Mutational analysis of a nanobody designed against ribosomal protein bS20

Target, small ribosomal subunit protein bS20 from Candidatus Komeilibacteria: MPHMKNAAKAQRKAVKASLRNTLMQRKIREIRKKAMRAITAKKRDEALKLYQELQQTVDKASKHNRFMKKNTAARYKSSLAKKIRALS

Starting nanobody (VHH), numbered sequentially along the chain: QVQLQESGGGLVQAGGSLRLSCTYSGQTSSIFAVGWFRQAPGKERETVATITFGVELPQYADAVKGRFTISRDNAKDTVYLEMNSLKPEDTAVYYCASSRRYTSGGEYDNWGQGTQVTVSS

Modelled complex:
């Protein structure tokens, strides 16, 4: 049954990768939501901290275009940076 | 590692201007922010101005607002401090520093050696 064992191993690896992708996408959504709340509340320092968290997360997610295209990651960062700059 | 080198310090009369440069090198993609700091004899080091990379948002100490401008030339890997309307109380050693992380308290990871600015009356 060597083909059955190899297929089962490949399935477990695929399930783990999908879960990492889902958790990564959820983390990005939560950071963006918190950042928008901080911007609405005029909390500049909190927004800058969340910007760093977004940068780290989307740069990781777009490495080798794995979960996200590099252009999408750049757009998320640029959009948030523009809104933070407007608070001054 | 990030390396920083200041230049442009010197002696200037009150009301004059100087432009300080901070050239950074090494693992520069790890830089989140660069700041200018100063320390006068017998005083604690204080923040002068900071710029957050990516956001490009300058922030200034109250004592220098309207007189100093921090800017970045990404093509030259350099952060500038344009100092105008200088006063004798601006006399200090000026340091540039970089941080890998957001910091509200001025904890910076890498420091330059400093450049002396002396403002005579």
């Amino acid at each position: 049954m060597p083909h059955m064992k190899n297929a089962a191993k490949a399935q477990r690896k695929a399930v783990k990768a999908s879960l990492r992708n889902t958790l990564m996408q959820r983390k990005i959504r939560e950071i963006r939501k918190k950042a928008m709340r901080a911007i609405t509340a005029k909390k500049r320092d909190e927004a800058l901290k969340l910007y760093q968290e977004l940068q780290q997360t989307v740069d990781k997610a777009s490495k080798h275009n794995r979960f996200m295209k590099k252009n999408t990651a750049a757009r998320y960062k640029s959009s948030l940076a523009k809104k933070i700059r407007a608070l001054s | 590692q990030v390396q920083l080198q200041e230049s442009g310090g010197g002696l200037v009369q009150a009301g004059g201007s100087l432009r300080l440069s901070c050239t950074y090198s090494g693992q520069t993609s790890s830089i989140f922010a660069v700041g200018w700091f100063r320390q006068a004899p017998g005083k604690e080091r204080e923040t002068v101005a900071t710029i957050t990379f990516g956001v490009e948002l300058p922030q200034y100490a109250d004592a220098v607002k309207g007189r100093f401008t921090i800017s970045r030339d990404n093509a030259k890997d350099t952060v500038y401090l344009e100092m105008n309307s200088l006063k004798p109380e601006d006399t200090a050693v000026y340091y540039c520093a970089s941080s890998r992380r957001y910091t509200s308290g001025g904890e910076y990871d890498n420091w330059g050696q400093g450049t002396q600015v002396t403002v005579s009356s």

All structures and binding effects described here are predicted by computation, and none is measured experimentally.

Variant 1. T52Y is favored by the calculation over the starting design. In the binder's CDR2, Thr52 only grazes target Leu48, whereas Tyr52 packs against it, and binder Leu57 now meets the same leucine. The gain probably comes from the larger aromatic side chain covering a hydrophobic patch that threonine is too short to reach fully. This variant becomes the reference, the best design so far and the base for further mutations.

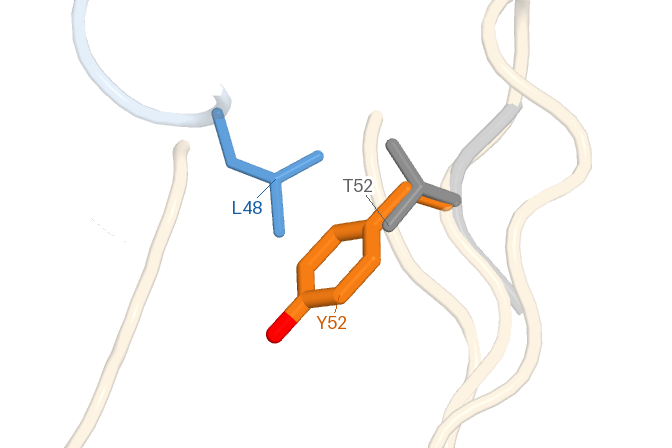
T52Y beside target Leu48, with the old side chain in gray, the new one in orange and target residues in blue. Here and below, any dashes link polar atoms that lie close in one sampled model; only those that persist from model to model count as bonds in the text.

Variant 2. The calculation disfavors F32Y/Y102F. In the reference, Phe32 of CDR1 rests on target Tyr51 and Gln52. Tyr102 of CDR3 lies against target Asp45, Leu48 and Lys49, hydrogen bonding to Asp45 and, through its backbone, to Gln52. The mutations add a hydroxyl to one ring and remove it from the other. No reliable binding mode is predicted, so their effects cannot be separated, and neither is retained.

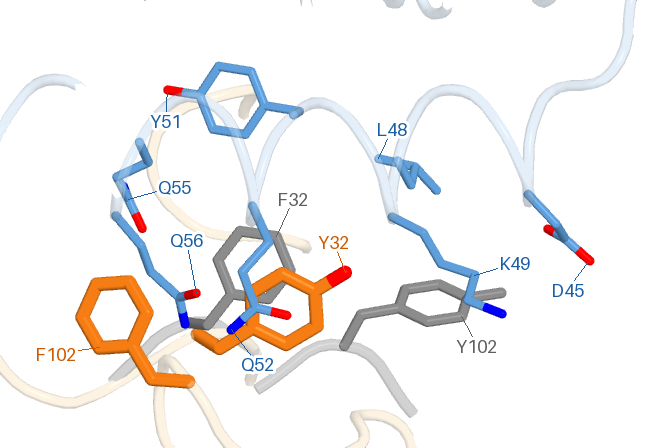
F32Y/Y102F superimposed on the reference pose, near target Asp45, Leu48, Lys49, Tyr51 and Gln52.

Variant 3. F32Y/G54A is disfavored relative to the reference and is discarded. Gly54, in the binder's CDR2, makes only marginal contact with target Tyr51, Ala81 and Arg85, and alanine adds a methyl group there. The position of the nanobody on the target becomes uncertain. F32Y is common to this variant and the previous one, which casts suspicion on it in this background without isolating it.

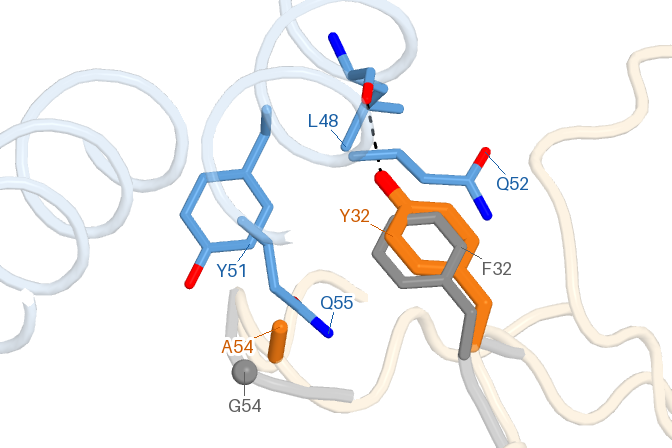
F32Y/G54A with target Leu48, Tyr51, Gln52 and Gln55.

Variant 4. For E56Q/L57R/Y102F, the result is strongly unfavorable. Binder Glu56 has little contact with target Arg85, but Leu57 packs against target Arg44 and Leu48. An arginine at 57 would bring positive charge near Arg44 just as E56Q removes a negative charge from the loop. Repulsion is therefore plausible, although the model offers no dependable complex in which to check it. The reference stands.

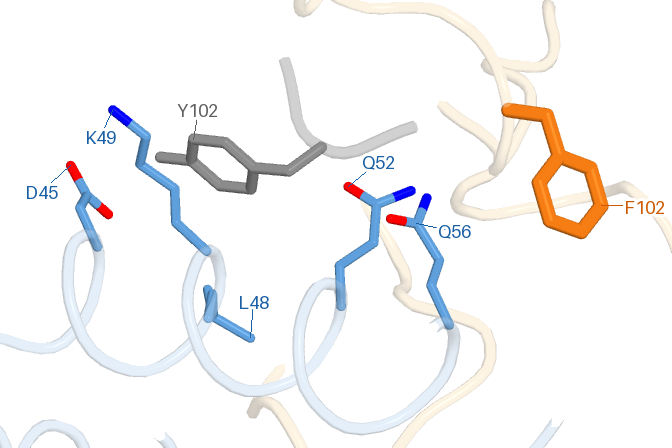
Y102F in the variant overlaid on the reference pose, with target Asp45, Leu48, Lys49 and Gln52.

Variant 5. G54A/Y102F is favored by the calculation. Binder Ala54 packs against target Tyr51, which glycine hardly reached. Binder Phe102 gives up the hydrogen bond to target Asp45 but keeps the packing on Asp45, Leu48 and Lys49 and the backbone hydrogen bond to Gln52. The ring thus appears more important than its hydroxyl, and the added methyl may improve the fit, although the gain belongs to the pair. Each mutation was previously disfavored alongside F32Y, further implicating that change in variants 2 and 3. Both enter the new reference.

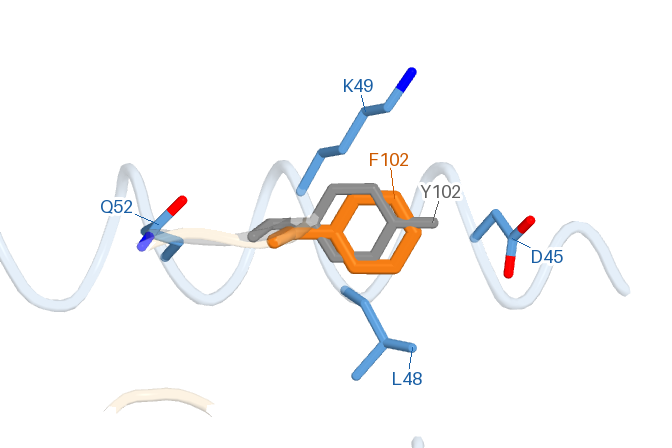
Y102F with target Asp45, Leu48, Lys49 and Gln52.

Variant 6. The calculation strongly disfavors F32H/Y52F/F102R. All the mutated binder residues are aromatic contacts: Phe32 with target Tyr51 and Gln52, Tyr52 with Leu48, and Phe102 with the surface around Leu48 and Lys49. Histidine is smaller and more polar than phenylalanine, and arginine would put a positive charge beside target Lys49. Either could be costly, but no credible complex is obtained and the share of each mutation is unknown. None is kept.

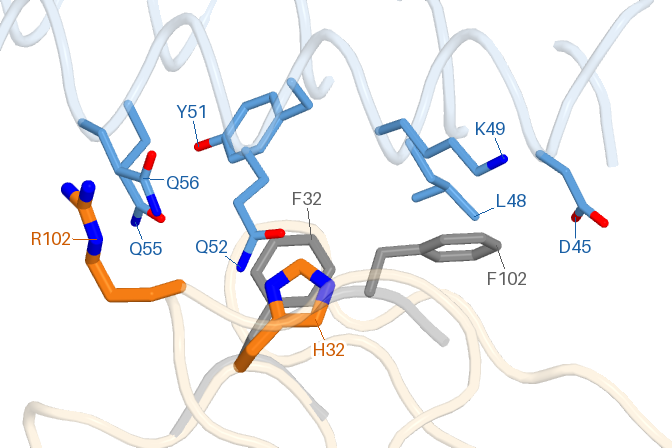
F102R and F32H placed on the reference pose, near target Asp45, Leu48, Lys49, Tyr51 and Gln52.

Variant 7. F32Y/L57R is heavily disfavored, leaving the reference in place. As in variant 4, a leucine that packs against target Arg44 and Leu48 gives way to arginine, with no acidic residue added to offset the charge. The binding mode is again unresolved. Because F32Y also accompanies earlier losses, charge repulsion is only one candidate explanation.

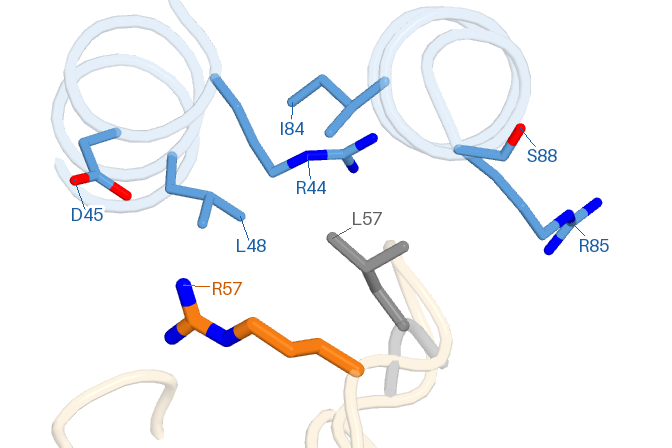
L57R among target Arg44, Asp45, Leu48, Ile84, Arg85 and Ser88.

Variant 8. With A54S/R100A/F102Y, the calculation is essentially indifferent. Binder Ser54 still packs on target Tyr51 and adds a hydrogen bond to Gln55, while binder Tyr102 restores the hydrogen bond to Asp45. Ala100 in CDR3 preserves the bond that Arg100 made to target Gln52, as expected for an interaction through the binder's backbone. The added hydrogen bonds bring no net gain, perhaps because they replace bonds to water, or because losing the arginine offsets them. The reference is unchanged.

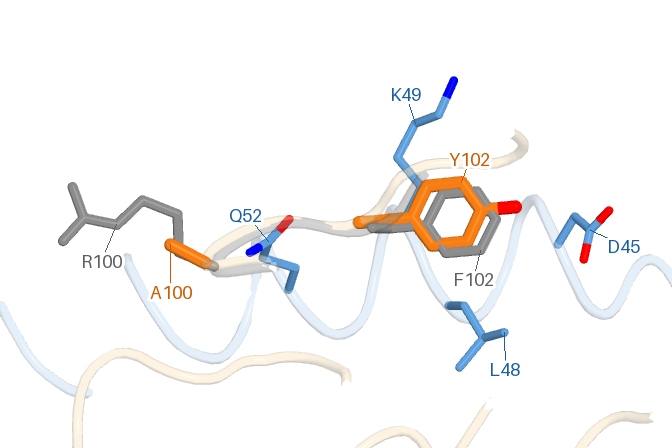
F102Y and R100A with target Asp45, Leu48, Lys49 and Gln52.

Variant 9. F102D is strongly disfavored by the calculation and is not adopted. Binder Phe102 covers target Leu48 and adjoining parts of Asp45 and Lys49, and with aspartate in its place no well-defined complex is predicted. This single mutation isolates the importance of the position. Although aspartate could in principle pair with Lys49, it probably offers too little nonpolar surface and brings its charge too near target Asp45.

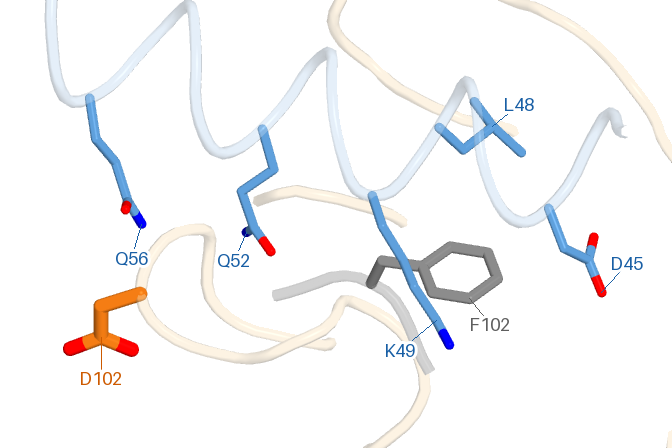
F102D mapped onto the reference pose, beside target Asp45, Leu48, Lys49 and Gln52.

Variant 10. The calculation favors E56Q/L57R/Q59D. Binder Gln59 had only a glancing contact with target Arg44 and Leu48, whereas Asp59 packs against Arg44 and forms a salt bridge with it. Binder Arg57 trades the leucine's contact with Leu48 for packing on target Leu87 and hydrogen bonds to the backbone of Ile84 and Leu87, at the end of the helix. It still lies against the like-charged Arg44. Binder Gln56 remains peripheral to target Arg85. Since L57R was disfavored in both variants lacking Asp59, the aspartate may compensate for the close positive charges, though other mutations also differ between these designs. All three changes pass into the new reference.

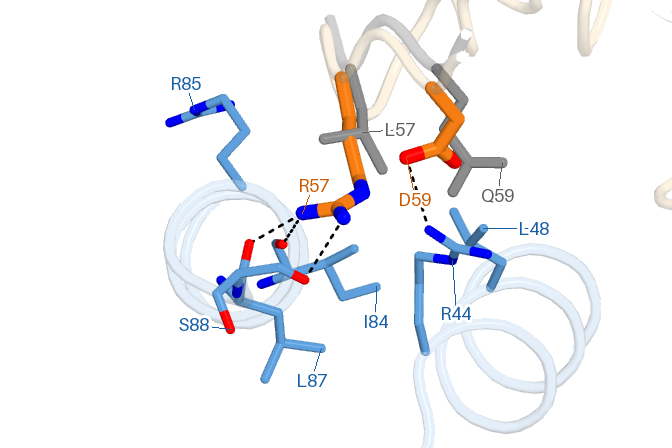
L57R and Q59D with target Arg44, Leu48, Ile84, Arg85, Leu87 and Ser88.

Variant 11. F32Y/P58L is disfavored by a wide margin and is set aside. Binder Pro58 has no persistent contact with the target, but it lies between Arg57 and Asp59, which both engage Arg44. Replacing its rigid ring could loosen this part of CDR2. That remains conjecture, since the nanobody is not placed with any certainty and its contact residue Phe32 changes as well.

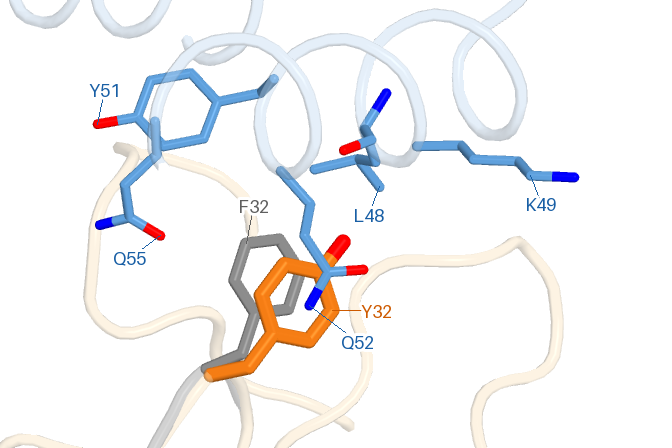
F32Y in the variant aligned to the reference pose, with target Leu48, Lys49, Tyr51, Gln52 and Gln55.

Variant 12. F32V/D59F/F102I is also strongly disfavored. Smaller, branched side chains replace the binder rings that cover target Tyr51 and Leu48, and phenylalanine at 59 cannot make the salt bridge to target Arg44. The prediction yields no trustworthy arrangement. Hydrophobicity alone seems unable to replace ring shape and charge pairing, although the individual losses cannot be ranked. The reference is retained.

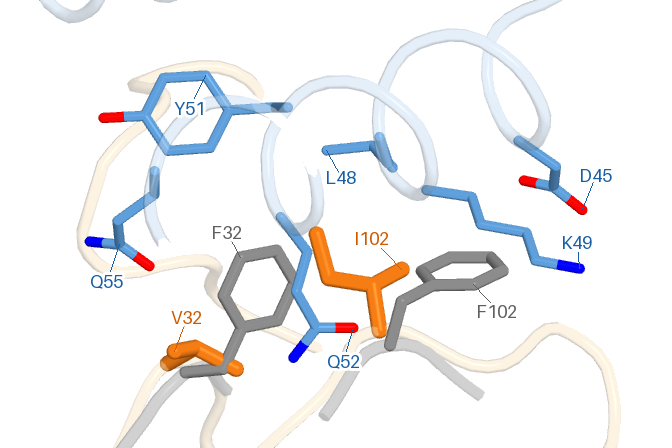
F102I and F32V superimposed on the reference pose, near target Asp45, Leu48, Lys49, Tyr51 and Gln52.

Variant 13. Against the reference, F32Y/Y52S is sharply disfavored. Serine at binder position 52 is too short to reproduce the tyrosine's packing on target Leu48, so the benefit seen in variant 1 is probably forfeited. The complex is poorly determined, and a contribution from F32Y cannot be excluded. Neither mutation is carried forward.

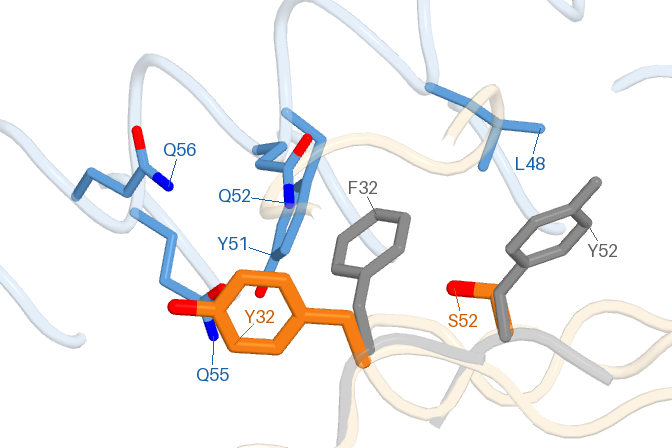
F32Y/Y52S overlaid on the reference pose, with target Leu48, Tyr51, Gln52 and Gln55.

Variant 14. The calculation strongly disfavors V55L/R57W. Here the new contacts can be examined. Binder Val55 packs on target Leu48, Tyr51 and Ile84; Leu55 loses Leu48 and gains Ala81, keeping its backbone hydrogen bond to Arg85. Binder Trp57 packs broadly on target Arg44, Leu48, Ile84 and Arg85, but loses Leu87 and the hydrogen bonds to the target backbone. Added bulk and relief of the like-charge contact apparently do not make up for those bonds or the valine's fit. The reference keeps Val55 and Arg57.

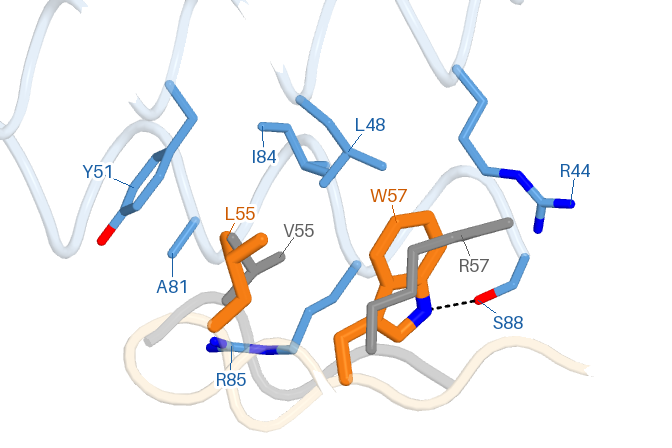
R57W and V55L with target Arg44, Leu48, Tyr51, Ala81, Ile84 and Arg85.

Variant 15. F32Y/A33Q is favored by the calculation. Binder Tyr32 retains the packing on target Tyr51 and Gln52 and adds a hydrogen bond to the backbone of Leu48. Binder Val55 also gains contact with target Ala81. Neither alanine nor glutamine at binder position 33 contacts the target consistently. Every earlier variant containing F32Y was disfavored, so its effect seems to depend on context. Gln33 might help position CDR1, or the earlier partner mutations and backgrounds may have been unsuitable; the contacts do not decide the matter. The pair is incorporated into the reference.

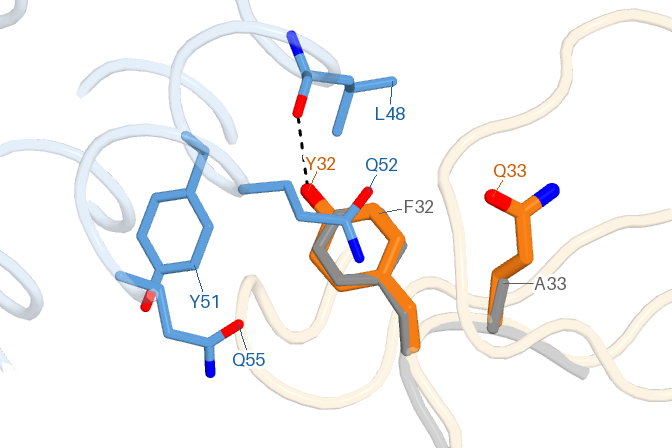
F32Y/A33Q with target Leu48, Tyr51, Gln52 and Gln55.

Variant 16. V55A/R101K/F102E is heavily disfavored and is dropped. Alanine shortens binder Val55, which lies among target Leu48, Tyr51, Ala81 and Ile84. Glutamate replaces the ring at binder position 102 with an acid near target Asp45, echoing variant 9. Binder Arg101 only brushes target Gln52, making the conservative change to lysine a less likely cause. Without a reliable model of the complex, these assignments are tentative.

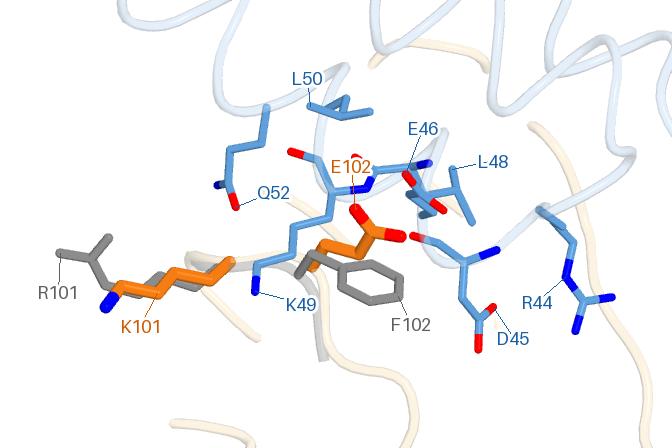
F102E and R101K placed on the reference pose, near target Arg44, Asp45, Leu48, Lys49 and Gln52.

Variant 17. For R101N/F102S, the result is strongly unfavorable, and the reference stays. No clear binding mode emerges. Given the marginal contact of binder Arg101, the likelier cause is loss of the Phe102 ring over target Leu48 and Lys49. Serine is uncharged, which suggests that the poor results with charged residues at 102 reflect lost packing as well as any repulsion.

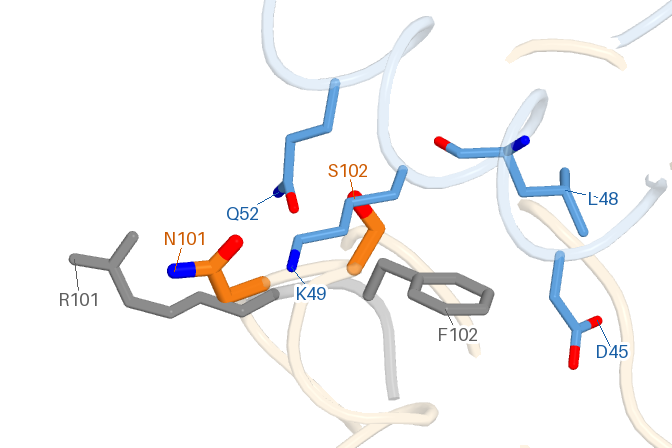
F102S and R101N mapped onto the reference pose, with target Asp45, Leu48, Lys49 and Gln52.

Variant 18. D59Q/F102Y is strongly disfavored by the calculation and is not retained. Both mutations restore starting residues, yet the nanobody's placement becomes uncertain. Tyrosine at 102 was accommodated in variant 8, so suspicion falls mainly on D59Q. It removes the salt bridge to target Arg44 and leaves binder Arg57 beside that positive charge without compensation, as in variants 4 and 7.

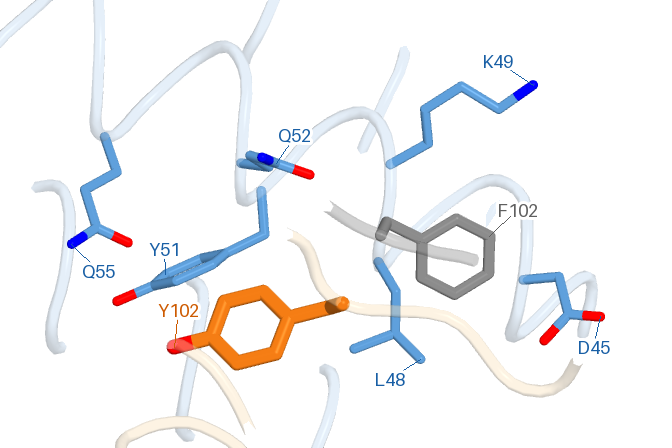
F102Y with target Asp45, Leu48, Lys49, Tyr51, Gln52 and Gln55.

The best design overall is variant 15, which carries F32Y/A33Q/T52Y/G54A/E56Q/L57R/Q59D/Y102F. The calculation strongly favors it over the starting nanobody and predicts its interface with confidence.

Final sequence: QVQLQESGGGLVQAGGSLRLSCTYSGQTSSIYQVGWFRQAPGKERETVATIYFAVQRPDYADAVKGRFTISRDNAKDTVYLEMNSLKPEDTAVYYCASSRRFTSGGEYDNWGQGTQVTVSS

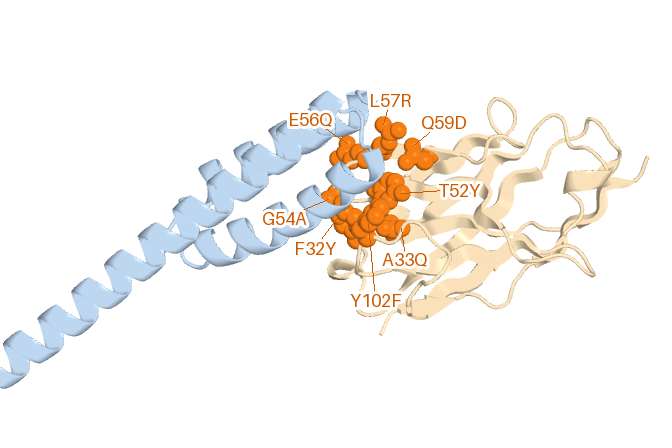
The final complex, with the target in pale blue, the binder in pale orange and side chains that differ from the start as orange spheres.

On this target, the predictions favor close nonpolar coverage of the helical surface around Leu48 and Tyr51. Binder position 102 calls for an aromatic ring, phenylalanine or tyrosine, across target Asp45, Leu48 and Lys49. Tyrosine at binder position 52 covers Leu48, a small residue at 54 meets Tyr51, and valine at 55 fits among Leu48, Tyr51, Ala81 and Ile84. Binder position 32 suits an aromatic ring against target Tyr51 and Gln52, with tyrosine favored only in the design that also carries Gln33. The binder's backbone at 100 and 102 bonds to target Gln52, and at 55 to Arg85.

At the edge of this surface, the predictions favor binder Arg57 and Asp59 together. In the final model, the arginine hydrogen bonds to the backbone of target Ile84, Leu87 and Ser88, while the aspartate pairs with target Arg44. Changes to avoid, mostly judged from combined mutations, are nonaromatic residues at 102, Arg57 without Asp59, smaller side chains at 32, 52 or 55, added bulk at 55 and 57 together, and possibly loss of Pro58.